Changing a minibinder against a universal stress protein

The target is a universal stress protein from Nitrososphaerota, or possibly one domain of it: MINAKETASVRRRFEKLFKNILIPFDLSTHSTRAFKVAVDVAKKYDSKLTLLTCLEGDAWHHKFYDARADAELIKKQKKASQKHLEKLETIARKNNVSVKSQIITSKSVVNDIVVFAKSRKYDLIVIGSHGRTGLDKAILGSVANGVSQKARCPVLIVK

The starting design is a minibinder of 63 residues: MSEEVREEMTFVFRDRRGRQIRLTASILADGRLRLRIEGPEPSADDLEAIRAFIDALDRILRR

Predicted starting complex, target first:
Amino acid sequence: MINAKETASVRRRFEKLFKNILIPFDLSTHSTRAFKVAVDVAKKYDSKLTLLTCLEGDAWHHKFYDARADAELIKKQKKASQKHLEKLETIARKNNVSVKSQIITSKSVVNDIVVFAKSRKYDLIVIGSHGRTGLDKAILGSVANGVSQKARCPVLIVK
Amino acid sequence: MSEEVREEMTFVFRDRRGRQIRLTASILADGRLRLRIEGPEPSADDLEAIRAFIDALDRILRR
């Protein structure tokens, strides 16, 4: 006779992985592929997905800082991001996968992703190997590389 | 013939000493699966993470 309590405990232990998944999304093909992989993982592990878009508005990246131009750029990027995130949320919901999205303004995309994942106790980051400005020549984009080096939780890099 | 990679994923996790282990799965155009492990040698403590990656990979390959 199998002990029902012992059997249930064993299954819960193996089913605890990949329950809260963070997917950085920057509208690129690679981040879209990462999202689709995360949906497949979520169907296996009954995971909750969070899409995170980081918008840059860092004065240190501009030759001539203009606060109004920077704010206008962020507003435009936010609107475009919102449209794409809504499409991805629809895809996840059609697959019966719990999803939410968040847009933040960021001066250090790598650090903000790492901090976001740690503070909210994500147990997996699924990230595209390259972002919007990534070139085929680079093995790994700077954001994916930095996140994989700094994150405390596992990172799945999708090429 | 070409060993062109159709899909590739790398799973990065830390052993209990905080050192990184990287598992790369490449699915070739001819359907072969290439697996690569980089970093310190995994121990028994790492098997659960490795199993989880294989399970996720199996799910993706079957779609």
């Amino acid at each position: 006779m199998i002990n029902a309590k012992e059997t249930a405990s064993v299954r819960r232990r193996f089913e605890k992985l990949f329950k809260n998944i963070l997917i950085p999304f920057d509208l690129s093909t690679h981040s879209t592929r990462a999202f689709k992989v995360a949906v497949d993982v979520a169907k296996k592990y009954d995971s909750k997905l969070t899409l995170l878009t980081c918008l840059e508005g860092d004065a240190w990246h501009h030759k001539f800082y203009d606060a109004r131009a920077d704010a206008e750029l962020i507003k435009k990027q936010k609107k475009a991001s919102q449209k794409h995130l809504e499409k991805l949320e629809t895809i996840a919901r059609k697959n019966n996968v719990s999803v939410k999205s968040q847009i933040i303004t960021s001066k250090s995309v790598v650090n903000d992703i790492v901090v976001f994942a740690k503070s909210r106790k994500y147990d997996l980051i699924v990230i595209g190997s390259h972002g919007r400005t990534g070139l085929d020549k680079a093995i790994l984009g700077s954001v994916a590389n930095g996140v994989s080096q700094k994150a405390r939780c596992p990172v799945l890099i999708v090429k | 013939m070409s060993e062109e990679v159709r899909e590739e994923m790398t799973f990065v996790f830390r052993d209990r000493r905080g050192r990184q282990i990287r598992l790369t799965a490449s699915i070739l155009a001819d359907g072969r699966l290439r697996l690569r492990i980089e970093g310190p040698e995994p121990s028994a403590d790492d098997l659960e993470a490795i199993r989880a990656f294989i399970d996720a990979l199996d799910r993706i390959l079957r779609r």

Let's begin with the site. The binder's first strand pairs, backbone to backbone, with target Val155, Ile157 and Lys159. Its side chains and those of the binder's helix cover a hydrophobic patch that includes target Phe18, Val37, Pro154 and Leu156, with polar contacts around the rim. Every structure and outcome here is computed, and none is measured. Each variant makes one change to the running best, initially the starting design.

For the p.Glu48Met variant, we'd expect binding to be on par with the running best's. This helix position trades packing on target Leu17 for packing on target Arg13, while binder Glu8 gains a salt bridge to target Lys159. It looks like an even exchange, and we keep the starting design.

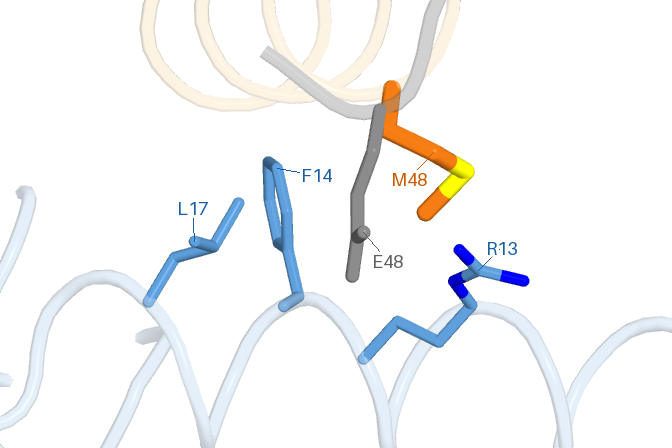
The p.Glu48Met change, with the old side chain in gray, the new one in orange, and target Arg13, Phe14 and Leu17 in blue. Here and below, any dashes link polar atoms that lie close in one sampled model; the text goes by what most predictions agree on, which may be fewer bonds.

Under p.Arg22Val, predicted affinity moves downward. Arginine, on the binder's second strand, only grazes target Ser148, Gln149 and Ile157, and valine makes no lasting contact at all. Even that light touch may be useful, and valine seems too short to supply it.

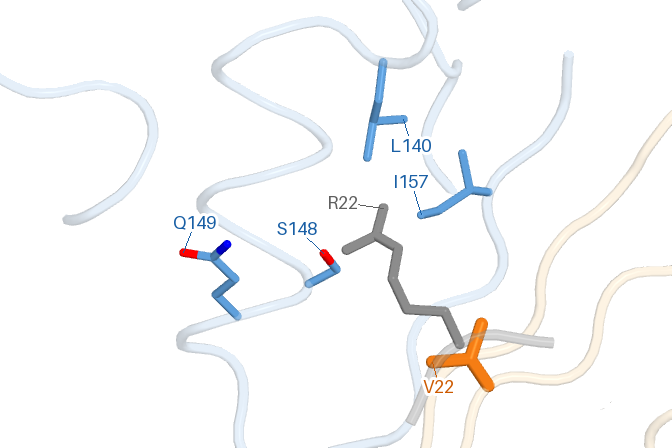
The p.Arg22Val change beside target Ser148, Gln149 and Ile157.

Here is the call for p.Arg22Tyr: predicted binding is flat. Tyrosine reaches across to hydrogen-bond with target Gln149, which suggests that length and a polar tip matter more here than charge. Elsewhere, the Glu8 salt bridge appears, and binder Met9 moves from target Val37 and Val158 to Leu156. The arginine stays.

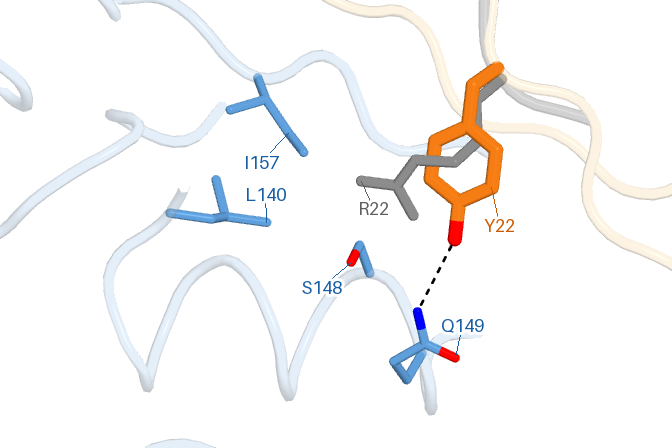
The p.Arg22Tyr change beside target Ser148, Gln149 and Ile157.

With p.Arg14Trp, the binder's modelled affinity falls. This first-strand arginine hydrogen-bonds to the backbone of target Gln149 and Ala151. Tryptophan keeps only the Ala151 bond, and the variant ranks lower despite gaining the Glu8 salt bridge. A flexible side chain rich in hydrogen-bond donors probably suits this stretch of backbone better than a rigid ring.

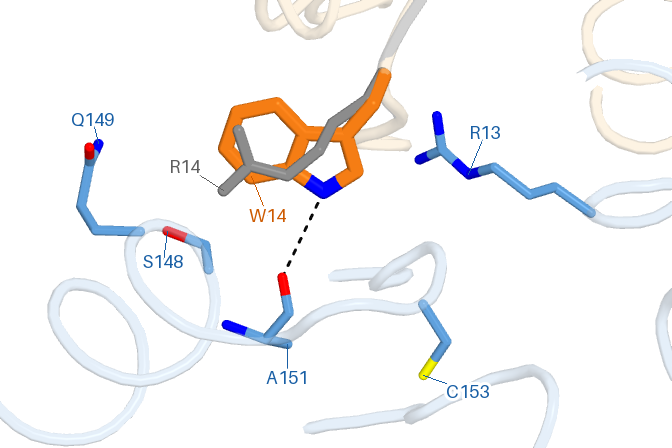
The p.Arg14Trp change near target Gln149 and Ala151, with the old binder laid onto the new pose.

The p.Met9Trp variant is predicted to associate less readily than the running best. Methionine extends from the first strand to target Val37 and Val158, whereas tryptophan holds on to Val158 alone. The broad ring may fit poorly between these valines, and a new hydrogen bond from binder Gln20 to the backbone of target Gln149 doesn't make up the difference.

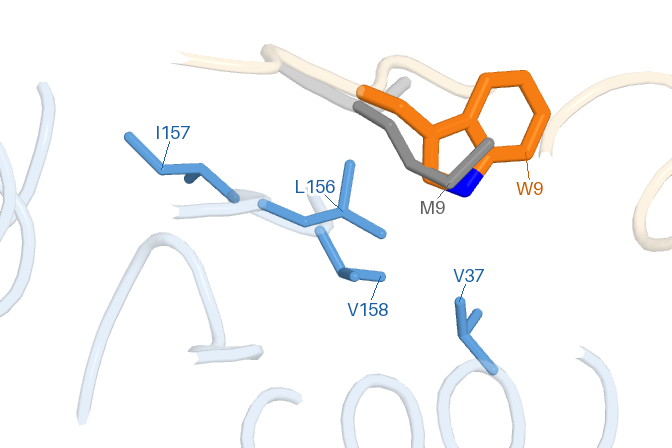
The p.Met9Trp change among target Val37, Leu156 and Val158.

Prediction places p.Glu8Leu level with the running best. Leucine gives up glutamate's packing on target Lys159 but retains the backbone hydrogen bond to it, which may be the main job of this strand position. Nearby, binder Met9 swaps the target's valines for Leu156, binder Phe53 leaves Leu156, and binder Phe11 picks up target Val155. We don't carry this forward.

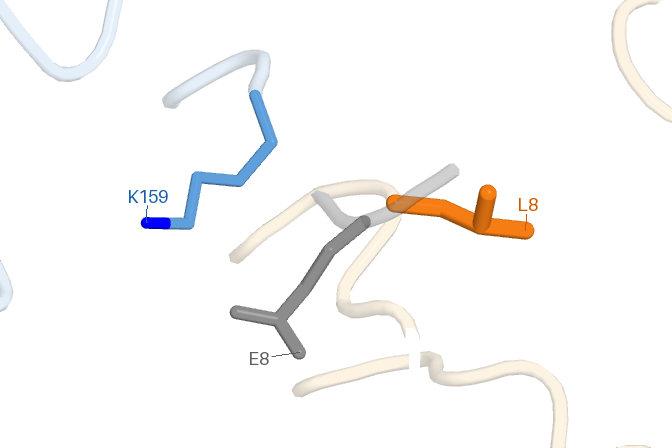
The p.Glu8Leu change next to target Lys159.

For p.Phe53Tyr, we'd expect binding much like the running best's. The added hydroxyl comes with a shift in pose, and this helix residue moves from target Leu156 onto Phe18 and Pro154. Binder Phe11 exchanges Pro154 for target Leu124, and other contacts come and go. The patch appears to accept either ring, so the phenylalanine remains.

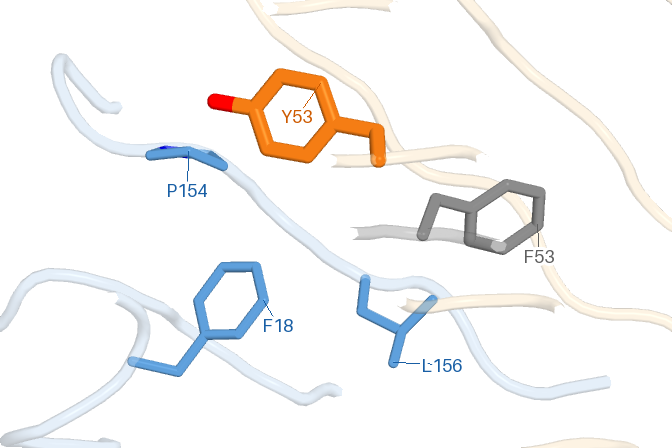
The p.Phe53Tyr change with target Phe18, Pro154 and Leu156.

Under p.Ala52Pro, computed affinity goes down. Proline still packs on target Phe18, as alanine does, but the hydrogen bond from its backbone to target Tyr45 is gone. Binder Met9 also loses target Val37, and binder Arg14 its bond to target Ala151. Proline tends to distort helices, which could account for a disturbance that spreads this far.

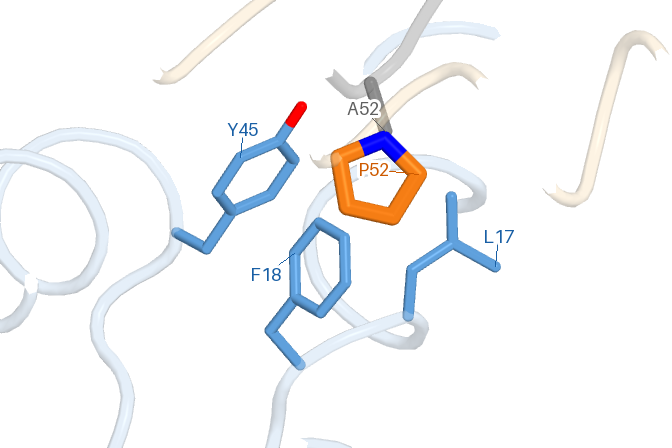
The p.Ala52Pro change near target Leu17, Phe18 and Tyr45.

The call for p.Arg14Ile is that predicted binding is down. Isoleucine merely brushes target Arg13, Ala151 and Arg152, and its side chain cannot make arginine's hydrogen bonds to the target backbone. Taken with the tryptophan result, this suggests that those bonds are worth protecting.

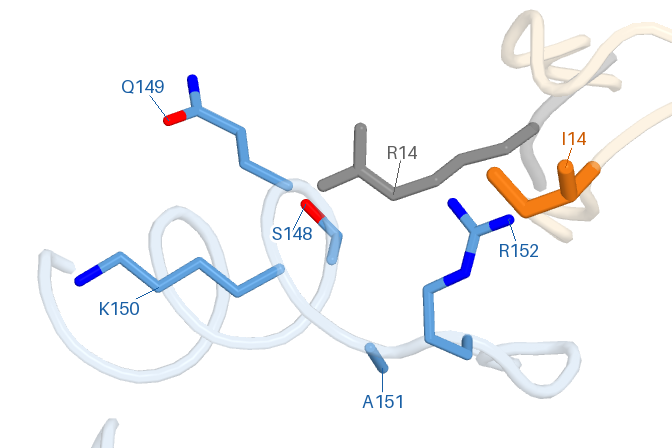
The p.Arg14Ile change beside target Gln149, Ala151 and Arg152.

When we introduce p.Glu8Tyr, modelled affinity drops. Tyrosine preserves the backbone bond and packing with target Lys159, and adds a hydrogen bond to the backbone of target Ile139. Binder Met9 loses target Val37, but that also happens in variants that hold level, so the contacts don't really explain the drop.

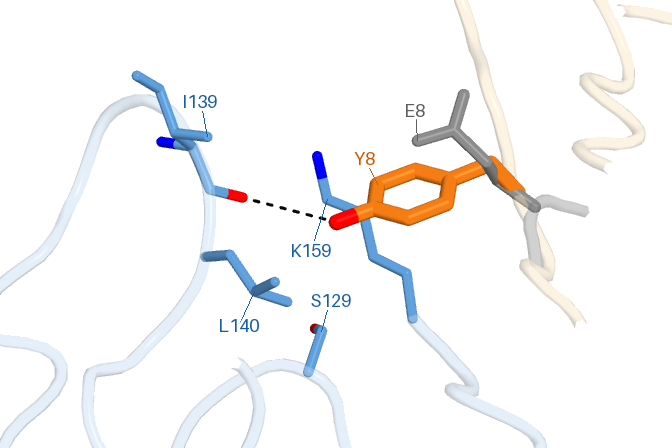
The p.Glu8Tyr change with target Ile139, Leu140 and Lys159.

The p.Glu8Asp variant is predicted to associate as readily as the running best. Aspartate is shorter but equally negative, and it makes the same backbone bond and packing with target Lys159. The extra reach of glutamate seems unnecessary, though with nothing gained we keep it.

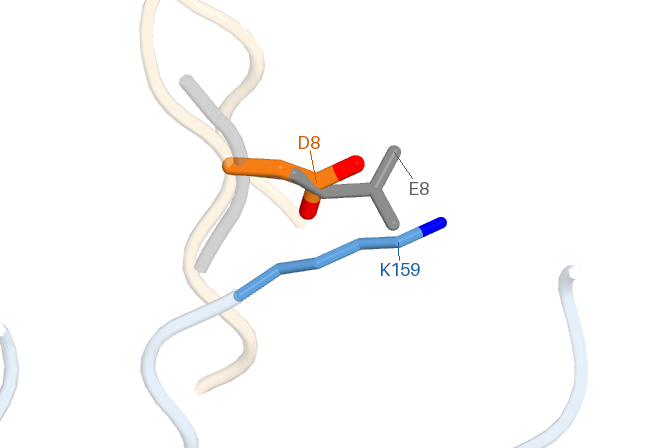
The p.Glu8Asp change next to target Lys159.

Prediction puts p.Thr10Arg far below the running best. Like threonine, arginine pairs its backbone with target Ile157, and it adds side-chain packing on that residue. These contacts don't explain so large a loss. One guess is that a positive charge is unwelcome beside a hydrophobic side chain and near target Lys159.

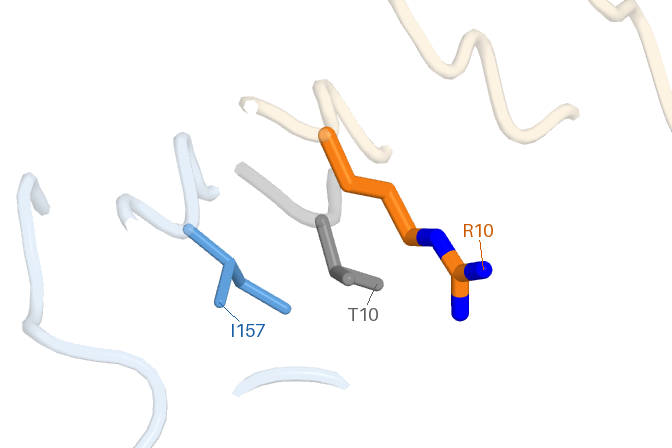
The p.Thr10Arg change against target Ile157.

For p.Thr10Trp, we'd expect binding to be stronger than the running best's. The backbone bond to target Ile157 persists, and the ring now packs on target Leu140, Ile157 and Lys159. The Glu8 salt bridge appears, while binder Asp55 lets go of target Lys44. A large, uncharged ring probably buries surface that threonine leaves uncovered. This variant becomes the running best.

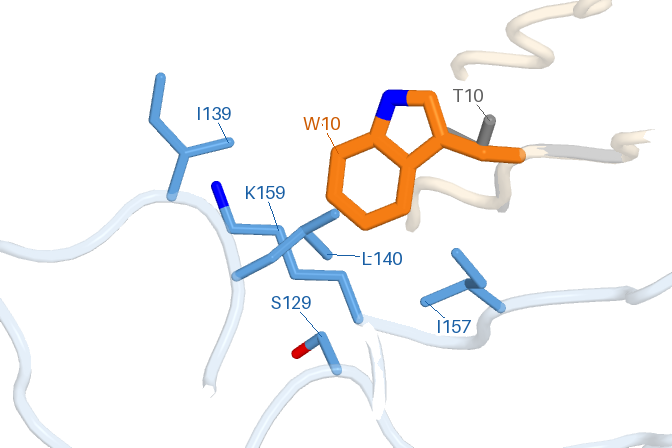
The p.Thr10Trp change with target Leu140, Ile157 and Lys159.

Under p.Met9Leu, predicted affinity does not move. In the new running best, methionine touches target Val37, Leu156 and Val158. Leucine keeps the valines but misses Leu156, and the Glu8 salt bridge lapses. A medium-sized aliphatic side chain seems sufficient here, and we stay with methionine.

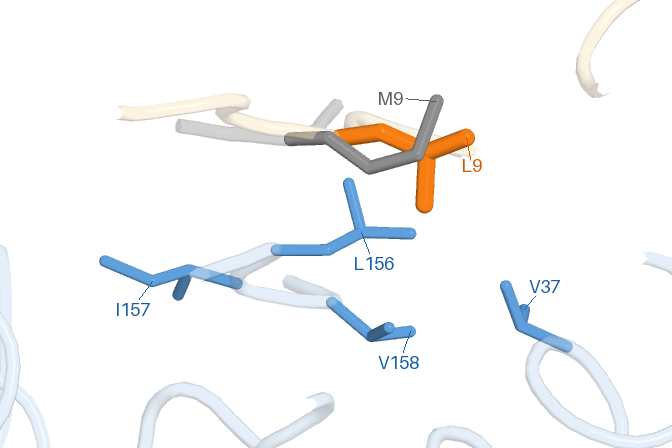
The p.Met9Leu change among target Val37, Leu156 and Val158.

Here is the call for p.Ala49Leu: predicted binding is up. Alanine at this helix position has no consistent contact with the target, whereas leucine reaches target Phe18 and Pro154. It likely fills a gap over the hydrophobic patch, and leucine is also comfortable in a helix. We carry it forward, alongside Trp10, in the new running best.

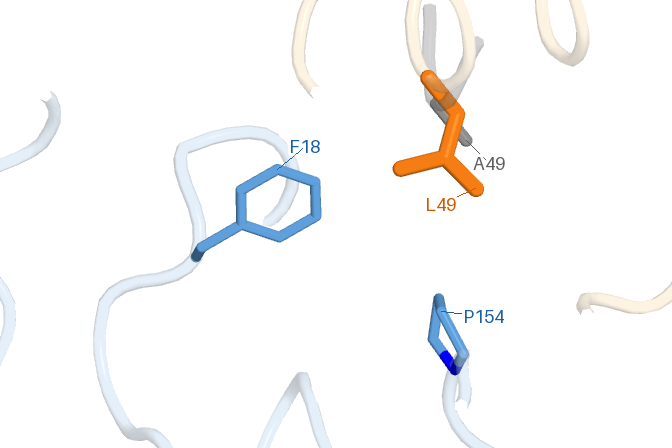
The p.Ala49Leu change facing target Phe18 and Pro154.

With p.Leu49Ile, modelled affinity holds steady. Isoleucine branches closer to the backbone, and it packs on target Phe14 instead of Phe18 and Pro154, while binder Ala52 gains target Leu17. One hydrophobic contact surface apparently stands in for another, and the leucine stays.

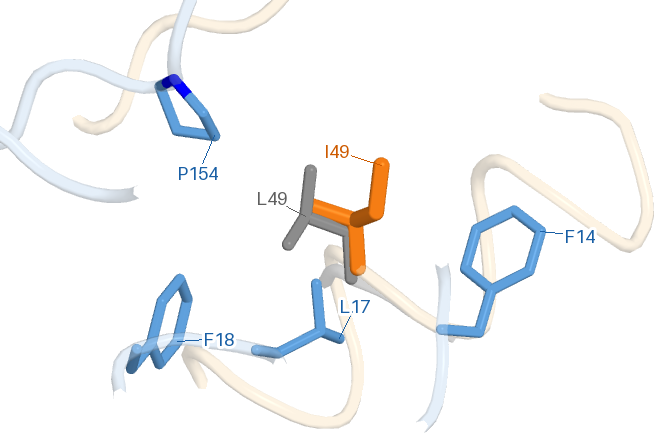
The p.Leu49Ile change with target Phe14, Phe18 and Pro154.

The best design overall therefore carries p.Thr10Trp and p.Ala49Leu. It is predicted to bind more strongly than the starting design, with a confidently modelled interface.

Its sequence is: MSEEVREEMWFVFRDRRGRQIRLTASILADGRLRLRIEGPEPSADDLELIRAFIDALDRILRR

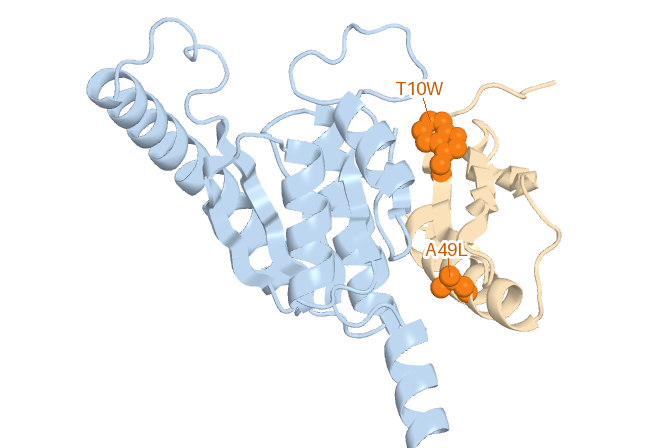
The final complex, with the target in pale blue, the binder in pale orange, and the changed side chains, Trp10 and Leu49, as orange spheres.

So what does this target want? The predictions favor a binder strand that pairs with target Val155, Ile157 and Lys159 through positions 12, 10 and 8, with hydrophobic side chains covering the surface on either side. They favor tryptophan at binder position 10, against target Ile139, Leu140, Ile157 and Lys159, and leucine or isoleucine at 49, near the target's phenylalanines. Position 9 takes methionine or leucine, and 53 takes phenylalanine or tyrosine. Binder Phe11 and Phe13 also pack on the patch, and Arg63 forms a salt bridge with target Asp40, though no variant tests them.

At the rim, the predictions favor arginine at binder position 14 for bonding to the target backbone, and a long side chain with a polar tip at 22. Position 8 tolerates glutamate, aspartate or leucine, and 48 glutamate or methionine. They disfavor arginine at 10 most strongly, and also tryptophan at 9, tyrosine at 8, tryptophan or isoleucine at 14, valine at 22, and proline in place of the helix's Ala52.